Fitting a minibinder to the strands of LptA

A β-strand poses two chemical problems for a binder. Its backbone offers hydrogen bonds only to a well-aligned partner, and its side chains need suitable neighbours once that partner arrives. This site on LptA, a lipopolysaccharide export protein of Gammaproteobacteria, mixes aromatic rings with charged groups. Every structure and binding effect described here is computed, not measured.

Target: MNFFRLILLLFLFASSPAKALESDADQPIYIESNSAFYDEKTGKSIYTGDVIFKQGTLHIKADKIEAFTVKGELEKAIAYGNPVQFRQIPKPGKEEIRGTSKRAEYYVDRDTIVLIGDAVVHQGDNTYASDWIEYDQIKGTIKAGEKTSDTKRVKIILHPKNGDKNDKSKP

Starting 82-residue minibinder: SEELARQIAEVIRELKALAAEAERELQEENPHGNPSLELVIEPDGNFTLRVNGAIFSYEDQAVLDQIIEAARELRRLLRAAS

Computed backbone of the complex, before any changes:
Amino acid sequence: MNFFRLILLLFLFASSPAKALESDADQPIYIESNSAFYDEKTGKSIYTGDVIFKQGTLHIKADKIEAFTVKGELEKAIAYGNPVQFRQIPKPGKEEIRGTSKRAEYYVDRDTIVLIGDAVVHQGDNTYASDWIEYDQIKGTIKAGEKTSDTKRVKIILHPKNGDKNDKSKP
Amino acid sequence: SEELARQIAEVIRELKALAAEAERELQEENPHGNPSLELVIEPDGNFTLRVNGAIFSYEDQAVLDQIIEAARELRRLLRAAS
């Protein structure tokens, strides 16, 4: 085996078990779109047309994503769509969380997703609906709140469970 | 200086080669499309990069990142020559 191939095989051994997946923020970022724009003055990238963002288990589908970098690292992303769709497995073995909204803001350094505008999040059999939902992936908490319009209310649909699937947010 | 001018010409040549590589990759991924790539470098060294009419992947991102790094190197050389 060539020296070059040996080095490549060592890097391809990325299926490490548990510790590498504790935070999606530590994973490579993949973006697909129909077009892209980058402005060096602002550090802003704009992706448009059937945009797919992936980082670890985090998947976002949108019409447009704006990505903001500081010192060459992604700091946040803002997704727009009708709707924006996201899904994620917050920890290995946990149920997938899904959400939709008109806008989503992803704060990479805190693993926080904020859904804005007709936001709906599904977590197991539970559903949260609000004009504003914040999901903290590190703490495993969901906040739905006061950024509702005058005519909207927070809706929470909980289903009785047999088992411990609701042990999502507490250490 | 003549050394700076030669370094500038070499980076411009590198940018053209990277742009051609990126356009080939975009065309391969979109065989029936007409993808385009535009790099605009301003006199102050600022620049914008635009890619249209293509679906691109992480590998395309890597080549685009190389273009961005080469454009930053050009900016450094232009400032050193002024």

The binder's second and third strands pair with the target backbone between Ser33 and Glu40, while its second helix reaches target Tyr38 and Glu40. Below, residues belong to the binder unless marked as the target's. Each variant is built on and compared with the reference, the best design so far. Swaps come in threes, so individual blame or credit is an inference.

1. Problem: True or false: F47K+L49Y+A54G is predicted to bind less tightly than the reference. Solution: True, and the model cannot place it reliably. In the reference, all three positions make backbone hydrogen bonds, to target Glu40, Tyr38 and Asn34 respectively. Phe47 also rests against target Tyr38 and Glu40, a fit that a flexible, charged lysine may not reproduce.

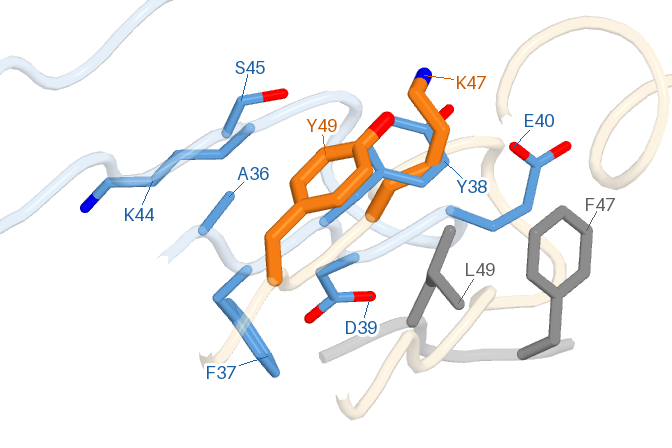
F47K and L49Y near target Phe37, Tyr38 and Glu40, with old side chains gray, new ones orange and target residues blue. In every panel, a dashed line is a polar contact in that particular model; a bond that most other predictions lack is treated as absent in the text.

2. Problem: Does F47N+S57N+Q61L leave predicted binding better or worse? Solution: Far worse, with no dependable binding mode. Ser57 and Gln61 only graze target Ile31, so suspicion falls on Phe47. A small, polar asparagine would offer target Tyr38 much less surface than the ring does.

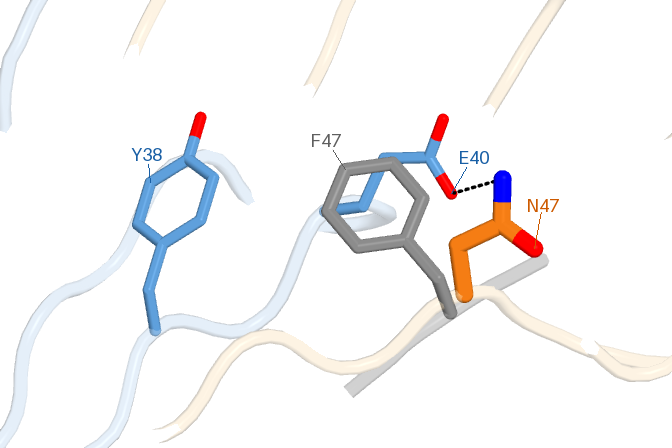
F47N beside target Tyr38 and Glu40.

3. Problem: Suppose L49D+R72E+R75F were present. Would the binder be predicted to become poorer? Solution: Yes, much poorer, and its placement is uncertain. Both arginines form salt bridges with target Glu40, and these swaps replace one with a like charge and the other with a neutral ring. Aspartate, a poor strand former, may also unsettle position 49's pairing with target Tyr38.

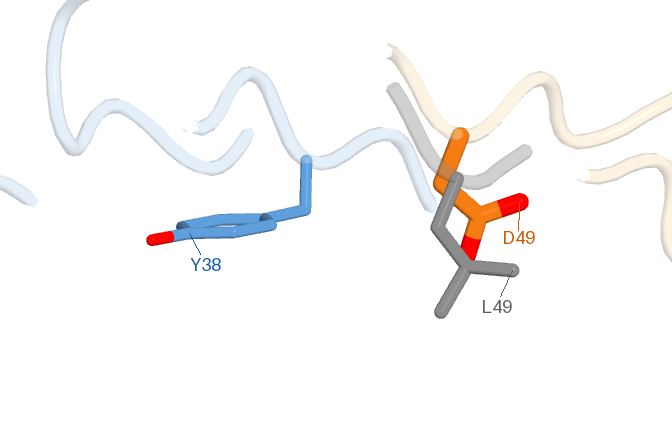
L49D beside target Tyr38.

4. Problem: Does T48F+L49F+Y58L weaken predicted binding? Solution: Yes, greatly, and no convincing complex emerges. Thr48 lies against target Phe37 and Asp39, Leu49 pairs with target Tyr38, and Tyr58 meets target Tyr30. Phenylalanine may suit the partly acidic surroundings of position 48 badly, while leucine at 58 gives up a contact between rings.

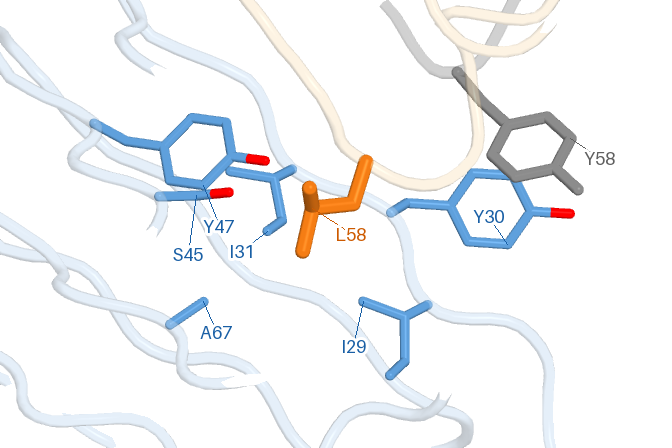
Y58L near target Ile29, Tyr30 and Ile31.

5. Problem: Is it correct that L49N+I68M+R72N outperforms the reference in predicted binding? Solution: Incorrect; it falls far short and has no reliable position. All three original residues engage target Tyr38: Leu49 through the backbone, Ile68 by packing and Arg72 by a hydrogen bond. Asparagine at 72 also lacks the charge for a salt bridge to target Glu40.

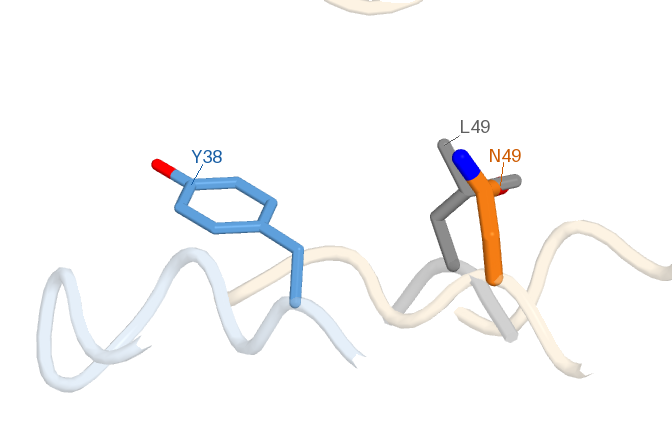
L49N beside target Tyr38.

6. Problem: Judge F47W+V51A+Y58F: does predicted binding drop? Solution: Yes, steeply, leaving the arrangement unresolved. The swaps look mild, but tryptophan may crowd Phe47's spot beside target Tyr38 and Glu40. Alanine favors strands less than valine does, which could loosen position 51's pairing with target Ala36. Tyr58, next to target Tyr30, loses only its hydroxyl.

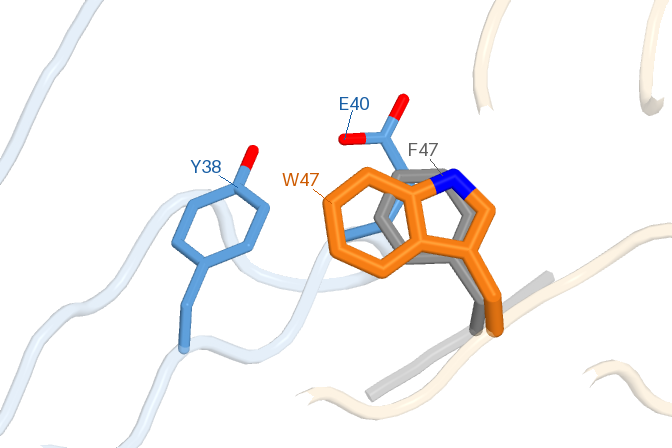
F47W beside target Tyr38 and Glu40.

7. Problem: True or false: L49E+F56Y+R72Q is expected to bind less tightly than the reference. Solution: True, by a wide margin, with no trustworthy docked structure. Glutamine cannot keep Arg72's salt bridge to target Glu40, and glutamate puts a charge on the strand paired with target Tyr38. Position 56 gains a hydroxyl where its ring nestles against target Ser35, Ala36 and Tyr47.

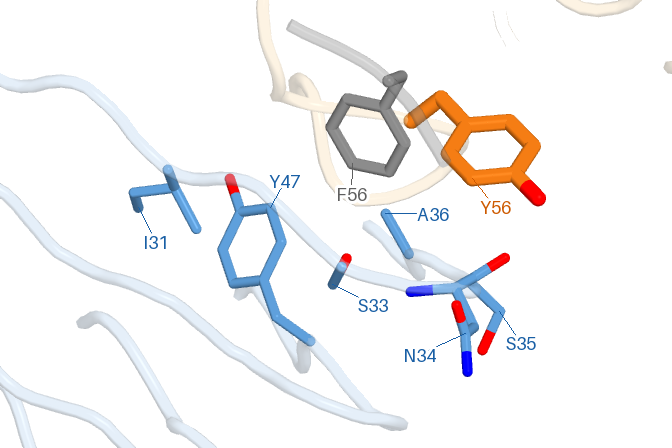
F56Y near target Ser35, Ala36 and Tyr47.

8. Problem: Tell me whether N46D+T48Q+A54P makes predicted binding better or worse. Solution: Better, and all three swaps carry forward in a new reference. Asp46 loses a hydrogen bond to the backbone of target Lys41 but stays against that residue, where a negative charge plausibly helps. Gln48 keeps the contacts with target Phe37 and Asp39. Pro54 gives up alanine's backbone bond to target Asn34, and the following strand rearranges, perhaps because proline stiffens the loop. Ile55 now pairs with target Ser33, while Phe56 leaves target Ala36 and Tyr47 to touch target Glu32 and hydrogen-bond to target Tyr30.

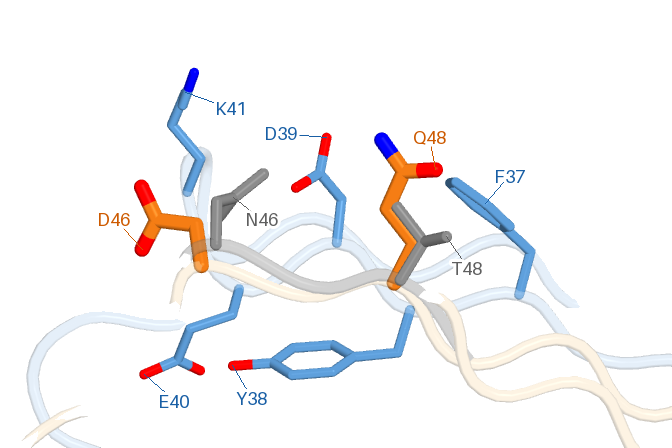
T48Q and N46D near target Phe37, Asp39 and Lys41.

9. Problem: If L49F+R50Y+G53H were present, would the model see a poorer binder? Solution: Yes, a poorer one. Locally little suffers: positions 49 and 53 keep their backbone bonds to target Tyr38 and Asn34, Phe49 adds packing on target Tyr38, and Tyr50 still meets target Phe37. But the binder shifts. Despite new contacts from Pro54, it loses Ile55's pairing with target Ser33 and Phe56's hold on target Tyr30 and Glu32, which may outweigh the gains.

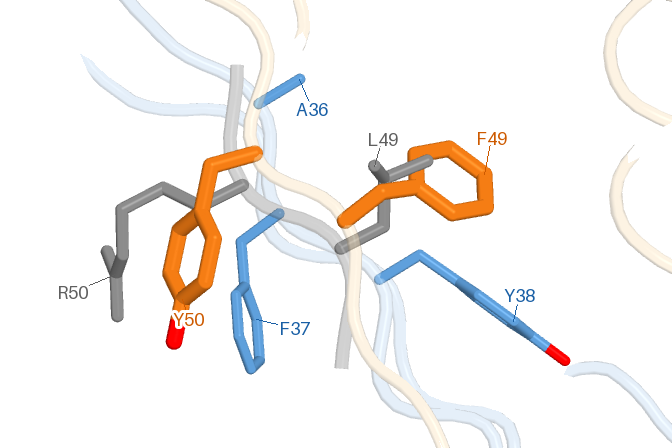
L49F and R50Y beside target Ala36, Phe37 and Tyr38.

10. Problem: Does R50S+N52L+P54E weaken computed binding? Solution: Yes, it does. Serine hardly reaches target Phe37, which arginine's long chain covers in the reference, and Glu54 brings a probably repulsive charge close to target Glu32. Leu52, like asparagine, only brushes target Asn34 and Ser35. Phe56's hydrogen bond to target Tyr30 also disappears.

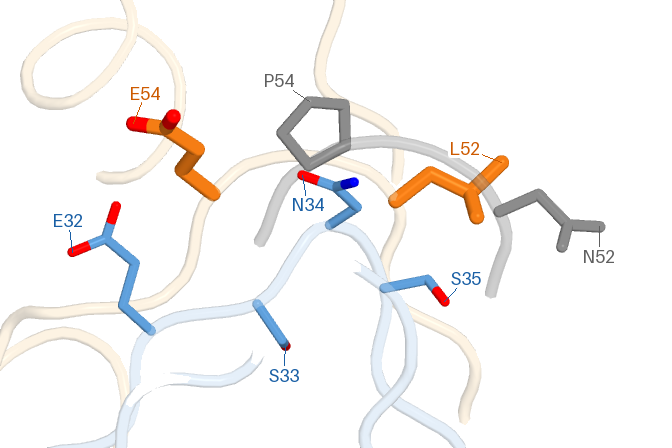
P54E and N52L near target Glu32, Ser33, Asn34 and Ser35.

11. Problem: Is it correct to say that L37V+A62G+R75K outperforms the reference in predicted binding? Solution: Correct, and it becomes the reference. Lys75 preserves the salt bridge to target Glu40, and positions 37 and 62 make no lasting target contact before or after. The binder shifts, trading Phe56's bond to target Tyr30 for a backbone pairing between Ser57 and target Ile31. That longer pairing may be the benefit, though the contacts do not reveal which swap causes it.

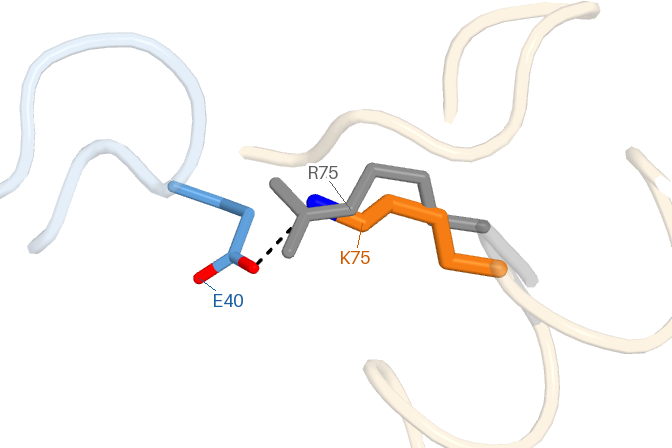
R75K beside target Glu40.

12. Problem: Judge P54T+F56M+I68F: does expected binding drop? Solution: Yes, sharply, and the model finds no convincing placement. Pro54 scarcely touches the target, so replacing it may matter through loop shape. Methionine replaces the ring lying on target Glu32, and phenylalanine may be too bulky for Ile68's place against target Tyr38.

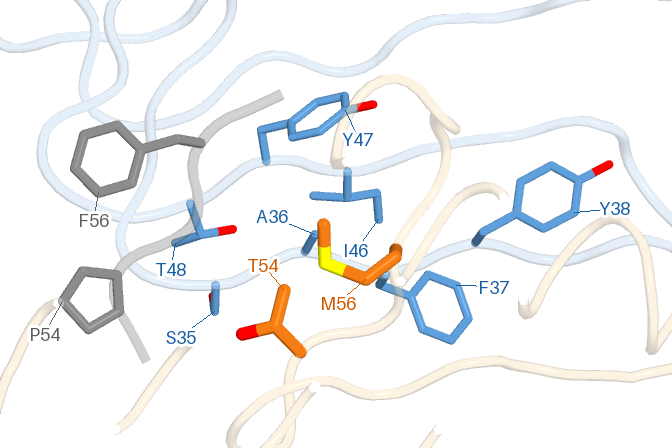
P54T and F56M, with target Ser35, Ala36 and Tyr47 among the residues drawn.

13. Problem: True or false: N52Y+R72F+K75R is predicted to bind less tightly than the reference. Solution: True, far less tightly, with no reliable complex. Arginine at 75 has already bridged to target Glu40 in earlier designs, and Asn52 makes only glancing contact. The likeliest cause is Phe72, which can supply neither the hydrogen bond to target Tyr38 nor the charge for target Glu40.

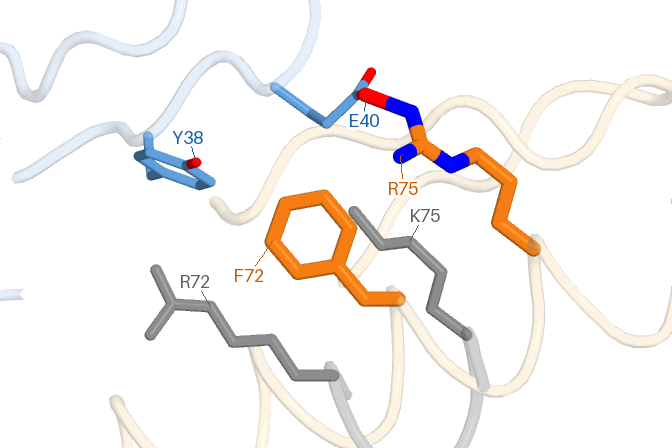
R72F and K75R beside target Tyr38 and Glu40.

14. Problem: Does E28K+P54A+Y58E leave modelled binding better or worse? Solution: Worse. Position 28, on the first helix, has no steady target contact either way. Glu58 still touches target Tyr30 but loses tyrosine's contact with target Pro28, and Ala54 only skims target Ser33. The binder shifts and Ser57's pairing with target Ile31 breaks, perhaps for want of the ring or the rigid proline.

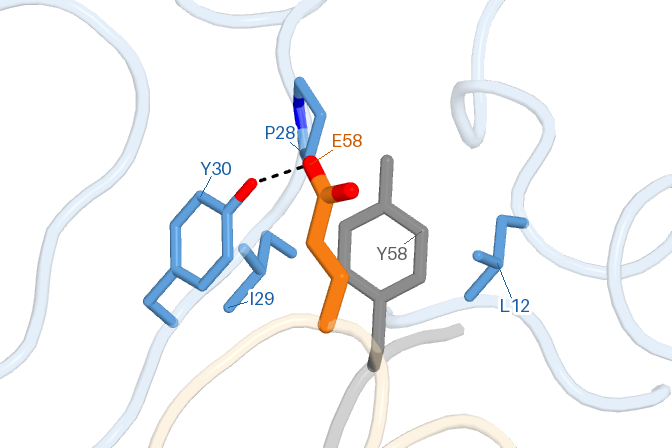
Y58E near target Pro28, Ile29 and Tyr30.

15. Problem: Suppose F47M+R50F+Q61V were present. Would the binder be expected to become poorer? Solution: Yes, far poorer, and its position is in doubt. Gln61 has no steady contact to lose, while Phe50 puts a ring where arginine meets target Phe37. Methionine keeps position 47 hydrophobic, but may lack the flat shape that fits against target Tyr38 and Glu40.

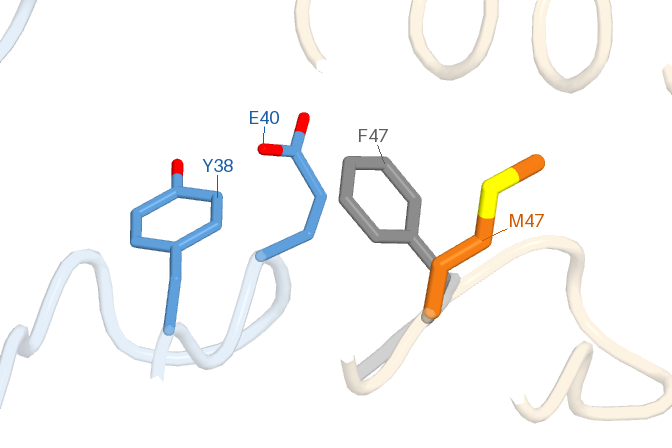
F47M beside target Tyr38 and Glu40.

16. Problem: Does E42Q+V51Q+S57N weaken predicted binding? Solution: Yes. Neutralizing Glu42, on the first strand, removes a salt bridge to target Lys41. Gln51 keeps its backbone bond to target Ala36, but Asn57 loses the one to target Ile31, in keeping with asparagine's weak preference for strands. Either loss could contribute.

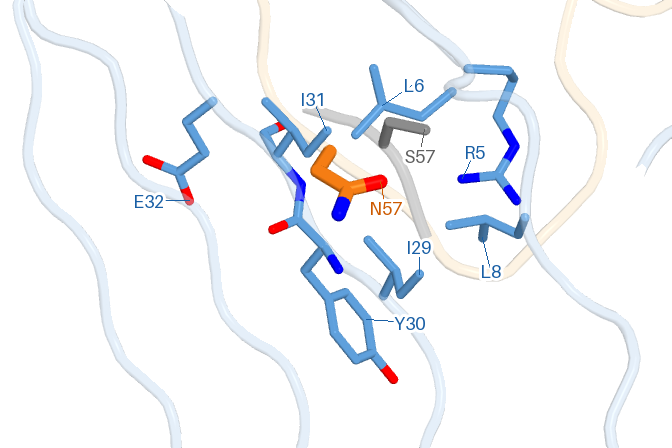
S57N near target Ile29, Tyr30 and Ile31.

17. Problem: Is it correct that S36T+F56K+S57I outperforms the reference in computed binding? Solution: Correct, and these swaps are kept. Lys56 lies along target Tyr30 and Glu32, where its long chain and positive charge seem apt, although no salt bridge appears. Strand-favoring Ile57 keeps the pairing with target Ile31 and adds packing on target Tyr47. Thr36 has no steady target contact. As the binder shifts, Ile55 leaves target Ala36, while Glu59 pairs with and rests against target Ile29.

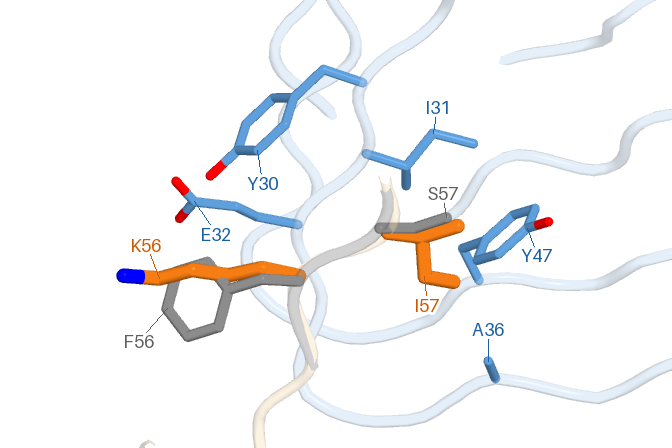
S57I and F56K near target Tyr30, Ile31, Glu32 and Tyr47.

The best design combines the swaps of variants 8, 11 and 17. It is predicted to bind far better than the starting design, with a confidently modelled interface.

Final design: SEELARQIAEVIRELKALAAEAERELQEENPHGNPTVELVIEPDGDFQLRVNGPIKIYEDQGVLDQIIEAARELKRLLRAAS

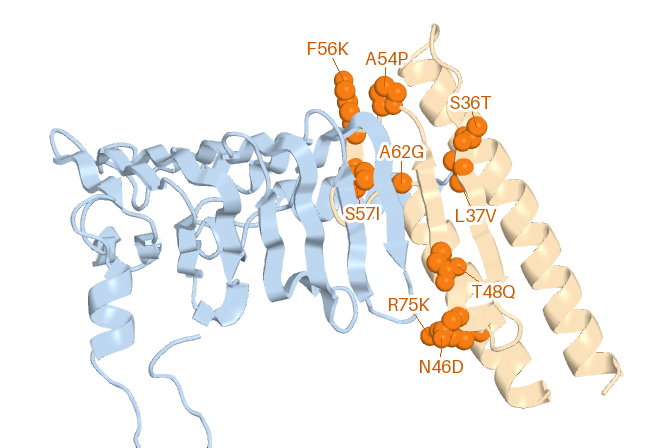
The whole final complex, with the target pale blue, the binder pale orange and side chains that differ from the start as orange spheres.

What does this target want? The predictions favor long backbone pairing: binder positions 47, 49, 51 and 53 with target Glu40, Tyr38, Ala36 and Asn34, then 55, 57 and 59 with target Ser33, Ile31 and Ile29. Hydrophobic, strand-compatible residues at 49, 51 and 57 and a proline at 54 accompany the best result.

Around target Tyr38 and Glu40, they favor phenylalanine at 47, isoleucine at 68, arginine at 72 and a positive charge at 75. Long side chains at 48 and 50 cover target Phe37, acids at 42 and 46 suit target Lys41, and Lys56 and Tyr58 meet target Tyr30.

The changes to avoid are replacing Phe47 or Arg72, putting an acid at 54 near target Glu32, and placing acids or asparagine at 49 or asparagine at 57. Each appears only in variants predicted to bind worse, though none is tested alone.